Designing a minibinder against a bacterial urease-associated protein

The starting design is a 78-residue minibinder that rests mainly on its first helix against its target, a urease-associated protein from bacteria.

Target sequence: MLQMRPNCECCNKDLPNESAEARICTFECTFCADCADTRLKGVCPNCGGGFTVRPSRPERLLAKYPPSTERVYKPEGCGAAAA

Starting design: SNGNEDDDEDLPEHEIEAHAKHMAKHVLKLAKARFGKGKKKYTKKEVKAIIKEKVPHLPEAYLNKLAKRAARRINAMQ

Along helix 1, binder residues Glu15, His19, His22 and His26 line a target surface running from Arg57 past Ile24 to Thr26. Nearby binder side chains gather around the target's Phe27, Met1 and Leu2, while an acidic binder loop pairs with the target's Arg60 and Lys64.

All structures and effects on binding here are computed, presumably reasonable guesses rather than measurements. Each mutant is built from, and compared with, the best design so far, called the reference. Substitutions always refer to the binder.

1. Q: His26, in helix 1, hydrogen-bonds to target Thr26 and Cys47, while loop residue Leu58 and helix 3 residue Tyr62 cover target Met1 and Leu2. Is H26L+L58V+Y62I a weaker or stronger partner? A: Weaker, the prediction suggests. No reliable bound arrangement emerges. Leucine cannot supply histidine's side-chain hydrogen bonds, but the other substitutions may share the blame.

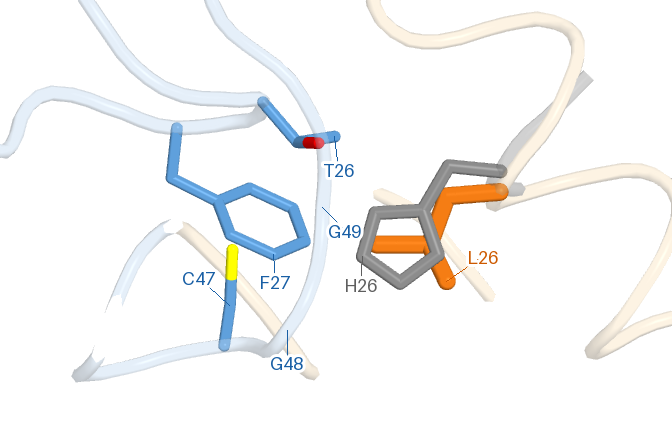
H26L, with the old side chain gray, the new one orange, and target residues including Thr26 and Cys47 blue. Throughout, dashed lines are the polar contacts of just the one model drawn; the text follows the consensus of the predictions, so the two can differ.

2. Q: His22, in helix 1, hydrogen-bonds to the backbone of target Cys25; loop residues Val55 and Pro59 touch the target's Met1, Leu2 and Phe27 patch. Will the target be bound less tightly after H22M+V55L+P59W? A: Yes, far less tightly, by prediction. The binder's placement becomes uncertain, perhaps through the lost hydrogen bond or a bulkier loop.

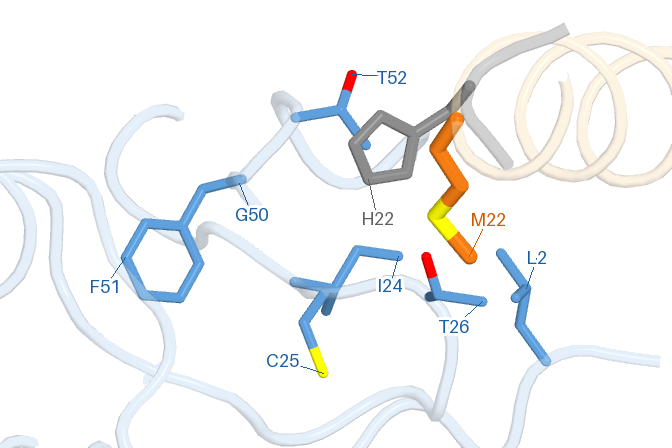
H22M beside target Cys25, Phe51 and Thr52.

3. Q: Met23, in helix 1, lies against target Phe27. Does M23R make this a better binder? A: No, it is predicted to be a much worse one, with no dependable fit. A charged group probably sits poorly in the largely nonpolar cluster around that ring.

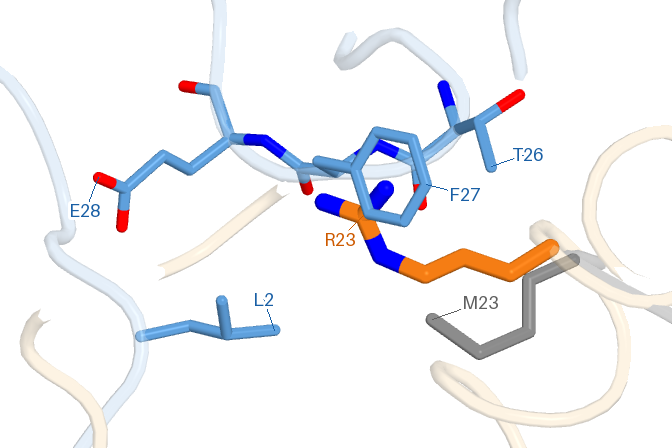
M23R overlaid on the reference pose, near target Phe27 and Glu28.

4. Q: Loop residue Pro12 touches target Met1, His22 meets target Cys25, Phe51 and Thr52, and Lys54 in helix 2 leans on target Phe27. Is P12A+H22E+K54I a weaker or stronger partner? A: Far weaker, as modelled, and its contacts are unresolved. Charged glutamate cannot donate a hydrogen bond as histidine can, which is one possible cause among several.

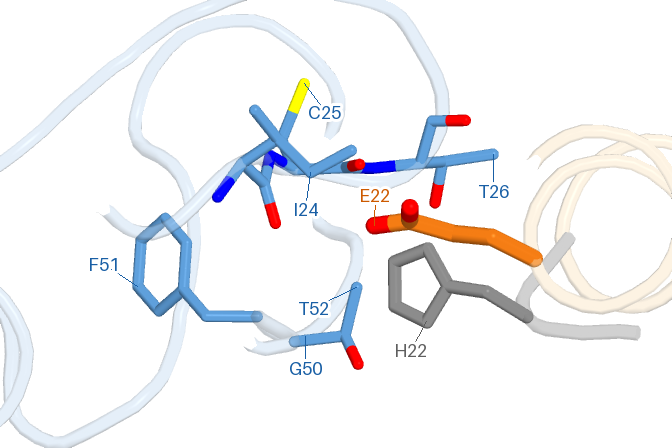
H22E overlaid on the reference pose, near target Cys25, Gly50 and Phe51.

5. Q: Lys54's partner is target Phe27. Will the target be bound less tightly after K54R? A: No, about equally tightly in the prediction. Arg54 keeps that contact, although binder Tyr62 leaves target Leu2. Both long side chains presumably offer the ring a similar surface. The reference keeps lysine.

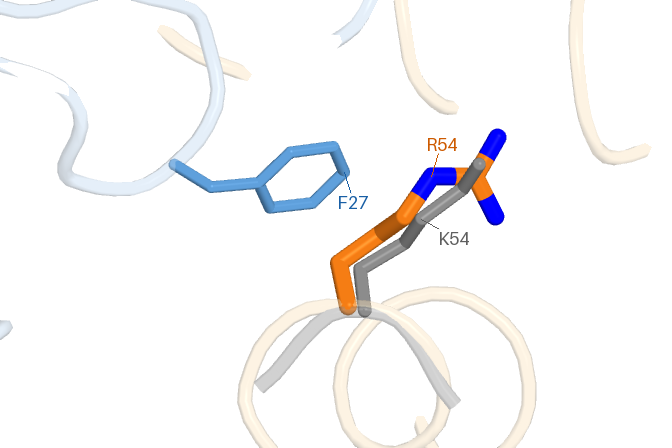
K54R next to target Phe27.

6. Q: Glu5 and Gln78, in the terminal loops, have no lasting target contacts, whereas His22 bonds to the target backbone. Does E5N+H22L+Q78M improve the binder? A: No, predicted binding is worse. Leu22 nestles against target Ile24, Cys25, Thr26, Phe51 and Thr52 without a hydrogen bond, and binder His26 loses its bond to target Thr26. Despite some gains elsewhere, nonpolar packing seems a poor replacement for these polar links.

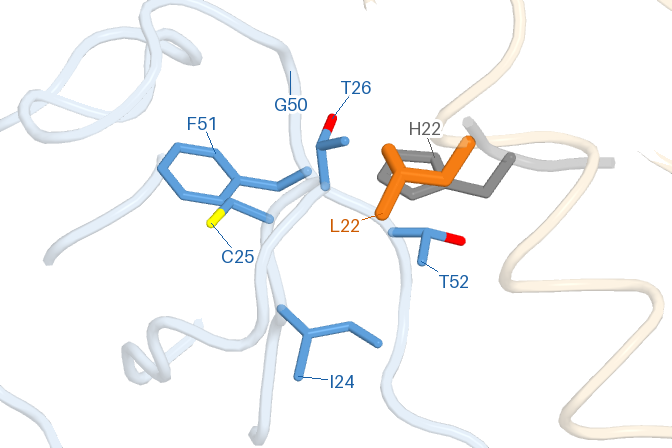
H22L among target Ile24, Cys25, Thr26, Phe51 and Thr52.

7. Q: Glu15, in helix 1, rests on target Pro55 and forms a salt bridge with target Arg57. Is E15D a weaker or stronger partner? A: Much weaker, the computation suggests, with no convincing placement. Aspartate keeps the charge but is one carbon shorter, so reach probably matters here.

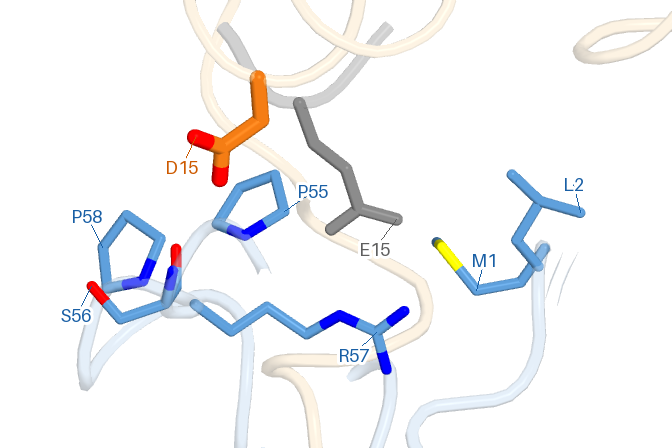
E15D overlaid on the reference pose, near target Leu2, Pro55 and Arg57.

8. Q: His19, in helix 1, sits against target Leu2 and Ile24. Will the target be bound less tightly after H19R? A: No, it is predicted to be bound far more tightly. Arg19 still touches target Leu2, hydrogen-bonds to the backbone of target Phe27 and forms a salt bridge with target Glu28. Binder Glu15 also gains a bond to the backbone of target Leu2, though some contacts elsewhere lapse. Arginine's length and charge likely let it engage an acidic group that histidine leaves unused. This mutant becomes the reference.

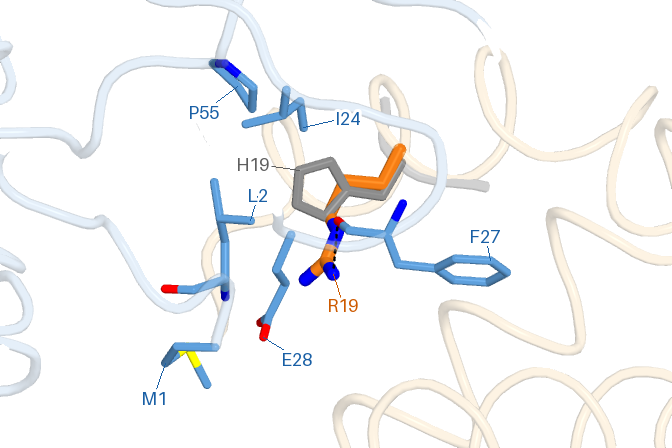
H19R with target Leu2, Ile24, Phe27 and Glu28.

9. Q: Glu15 now links target Leu2 and Arg57, Met23 only grazes target Thr26 and Phe27, and His26 bonds to target Thr26. Does E15L+M23Y+H26T make a better binder? A: No, a far worse one is expected, and no clear binding geometry appears. Removing Glu15's charge is a plausible cause, though not separable from the other changes.

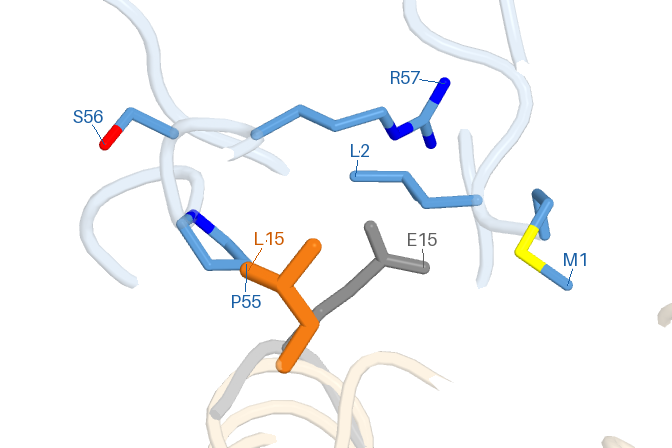
E15L overlaid on the reference pose, beside target Leu2 and Arg57.

10. Q: His22 bonds to the backbone of target Cys25 and Gly50, His26 bonds to target Thr26, and Pro59 brushes target Met1. Is H22Y+H26V+P59W a weaker or stronger partner? A: Far weaker, by prediction. The binder cannot be placed reliably, possibly because replacing both histidines strips this end of helix 1 of its polar anchors.

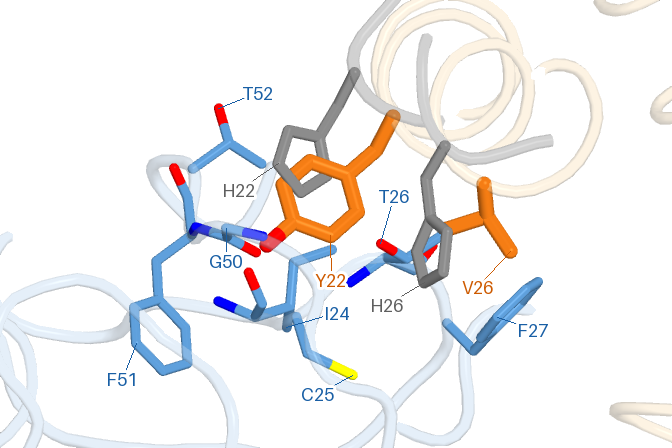
H22Y and H26V overlaid on the reference pose, near target Cys25, Thr26 and Gly50.

11. Q: Ala18, in helix 1, touches target Pro55, loop residue Lys41 has no steady partner, and Lys54 meets target Phe27. Will the target be bound less tightly after A18V+K41S+K54N? A: No, more tightly, as modelled. Val18 and Asn54 keep the same partners, and Ser41 stays free. Valine may cover the proline ring more fully, but the contacts do not single out a cause. All three substitutions join Arg19 in the new reference.

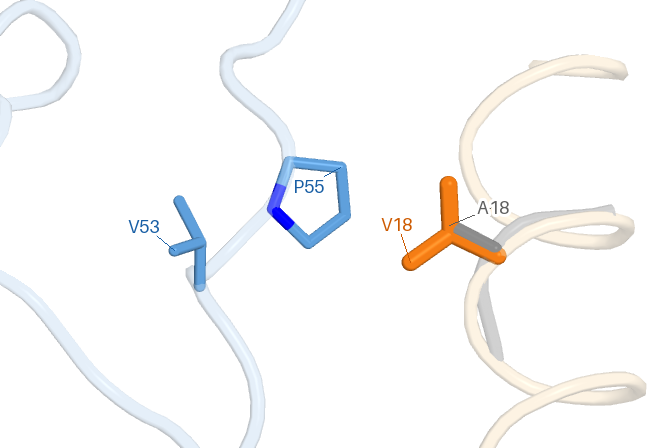
A18V beside target Val53 and Pro55.

12. Q: Arg19 engages target Leu2, Phe27 and Glu28. Does R19L make this a better binder? A: No, a much worse one in the prediction. Leu19 retains the contact with target Leu2 but forms neither the backbone hydrogen bond nor the salt bridge. Nonpolar contact alone appears insufficient here.

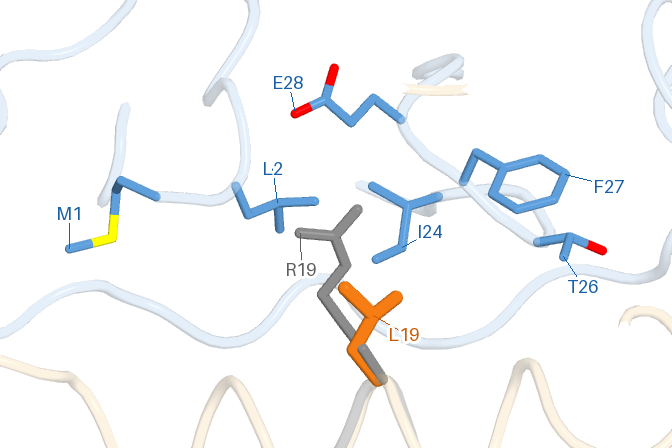
R19L near target Leu2, Phe27 and Glu28.

13. Q: Arg19's polar partners are the backbone of target Phe27 and the side chain of target Glu28. Is R19Y a weaker or stronger partner? A: Far weaker, it is predicted. Tyr19 keeps the backbone bond and lies against target Leu2, Ile24 and Phe27, but the salt bridge is gone, and binder Glu15 lets go of target Leu2. This points to charge as a major part of arginine's advantage.

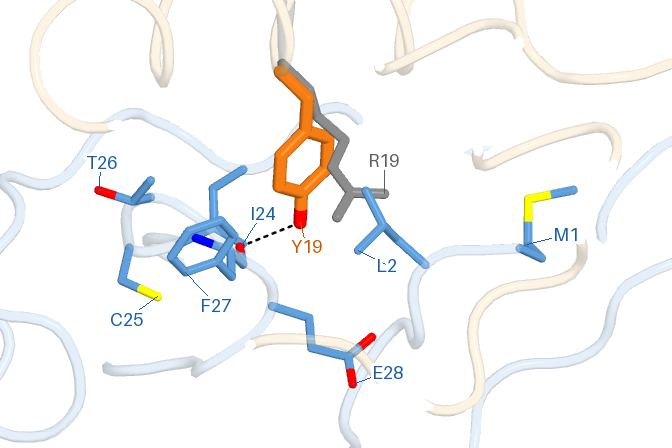
R19Y among target Leu2, Ile24, Phe27 and Glu28.

14. Q: Loop residue Glu9 bonds through its backbone to target Lys64, His22 holds target Cys25 and Gly50, and Glu60 in helix 3 has no regular contact. Will the target be bound less tightly after E9V+H22T+E60P? A: Yes, much less tightly, by computation, and the new contacts are uncertain. Threonine may be too short to replace histidine, and proline could also alter helix 3.

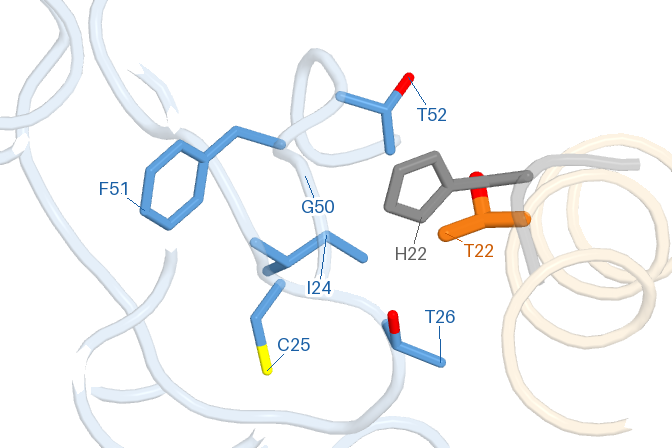
H22T overlaid on the reference pose, near target Cys25, Gly50 and Thr52.

15. Q: Loop residue Asp10 pairs with target Arg60, Glu15 pairs with target Arg57, and Asn54 touches target Phe27. Does D10Y+E15Q+N54R improve the binder? A: No, predicted binding is far worse, with no trustworthy pose. Since arginine is tolerated at position 54 in mutant 5, removing the acids that face the target's arginines is the likelier cause.

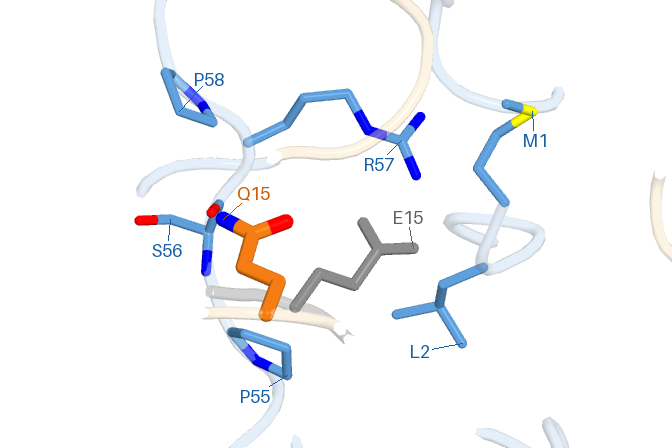
E15Q overlaid on the reference pose, near target Pro55 and Arg57.

16. Q: In the opening loop, Gly3 has no steady contact and Pro12 skims target Met1 and Leu61; Arg19 pairs with target Glu28. Is G3D+P12D+R19H a weaker or stronger partner? A: Much weaker, as modelled. Asp3 stays free, Asp12 meets target Leu61, and His19 keeps only target Leu2. Losing arginine's polar contacts probably explains much of this, in line with the single substitutions at position 19.

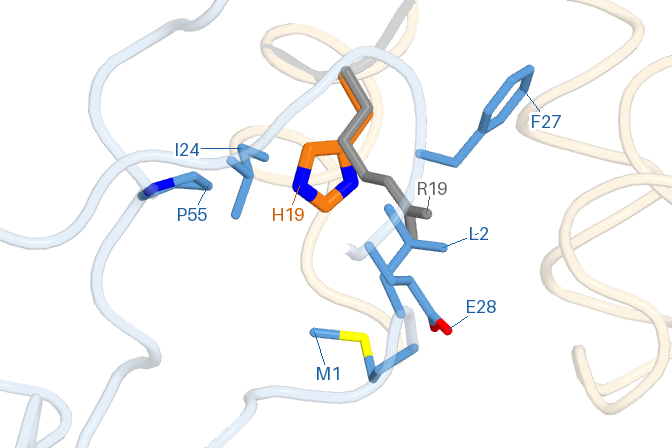
R19H beside target Leu2, Phe27 and Glu28.

17. Q: Ser1, at the chain's start, has no lasting partner, Leu30 in helix 1 grazes target Phe27, and Pro59 rests on target Met1. Will the target be bound less tightly after S1N+L30A+P59N? A: Yes, far looser binding is expected. Asn1 and Ala30 make no steady contact, Asn59 only brushes target Met1 and Tyr65, and binder His26 loses its bond to target Thr26 and its contact with target Cys47. Nonpolar residues at the rim may help keep the central contacts seated.

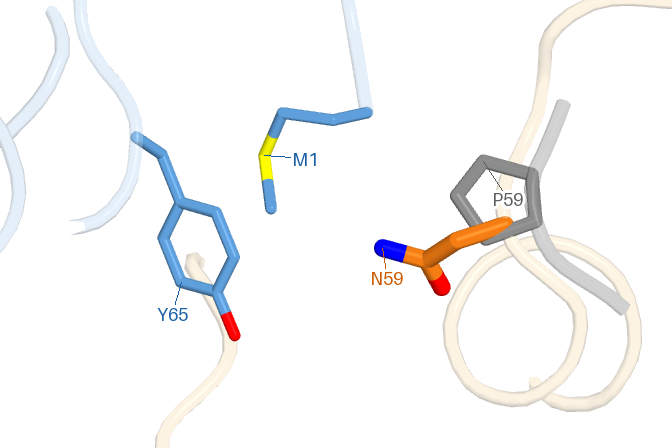
P59N with target Met1 and Tyr65.

18. Q: His14, in helix 1, lightly touches target Pro55. Does H14N make this a better binder? A: No, it is predicted to be little different. Asn14 makes the same glancing contact, suggesting that neither side chain contributes much. The reference keeps histidine.

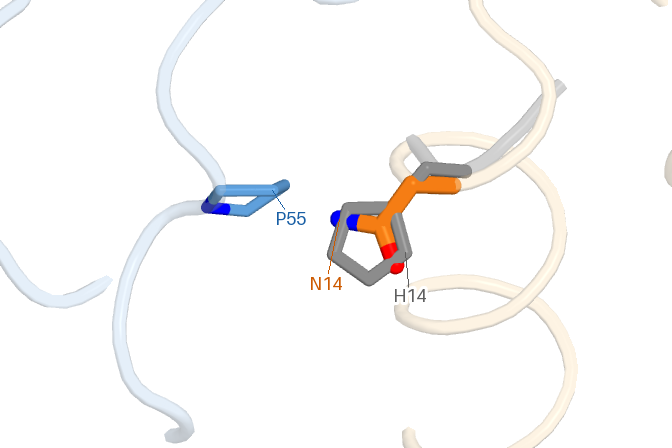
H14N near target Pro55.

The best design overall is mutant 11, which carries A18V+H19R+K41S+K54N relative to the start. Its interface is modelled with confidence, and it is predicted to bind far better than the starting design.

Final design: SNGNEDDDEDLPEHEIEVRAKHMAKHVLKLAKARFGKGKKSYTKKEVKAIIKENVPHLPEAYLNKLAKRAARRINAMQ

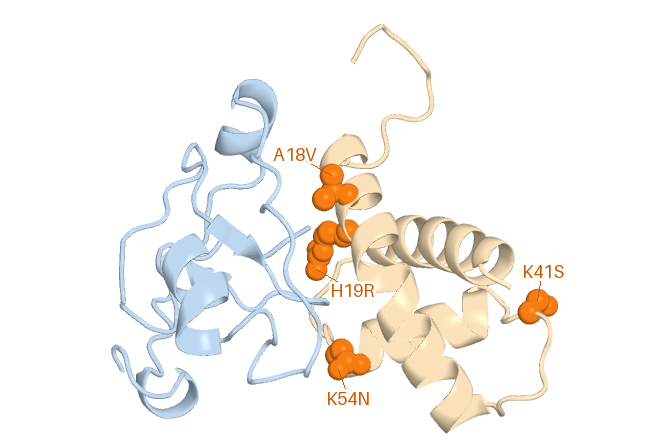
The final complex, with the target pale blue, the binder pale orange, and side chains that differ from the start as orange spheres.

For this target, the predictions favor a helix that places polar side chains of the right length and charge. The clearest preference is arginine at binder position 19, reaching target Glu28 and the backbone of target Phe27; histidine, leucine and tyrosine all fall well short. Position 15 favors glutamate, which spans target Arg57 and the backbone of target Leu2, and even aspartate is a poor substitute. Histidines at positions 22 and 26 supply hydrogen bonds to target Cys25, Gly50 and Thr26. Every mutant replacing either fares worse, although each also carries other substitutions.

Around this core, the predictions favor nonpolar cover: binder Val18 on target Pro55, binder Val27 and Val55 on target Phe27, and binder Leu58, Pro59 and Tyr62 on target Met1. An acid at position 10 complements target Arg60. None of these is tested alone, so their individual worth is less certain. Positions 14 and 54 appear more forgiving. The changes to avoid are shortening or neutralizing the charged anchors, replacing the histidine pair, putting arginine at position 23 and, more tentatively, trimming the nonpolar rim.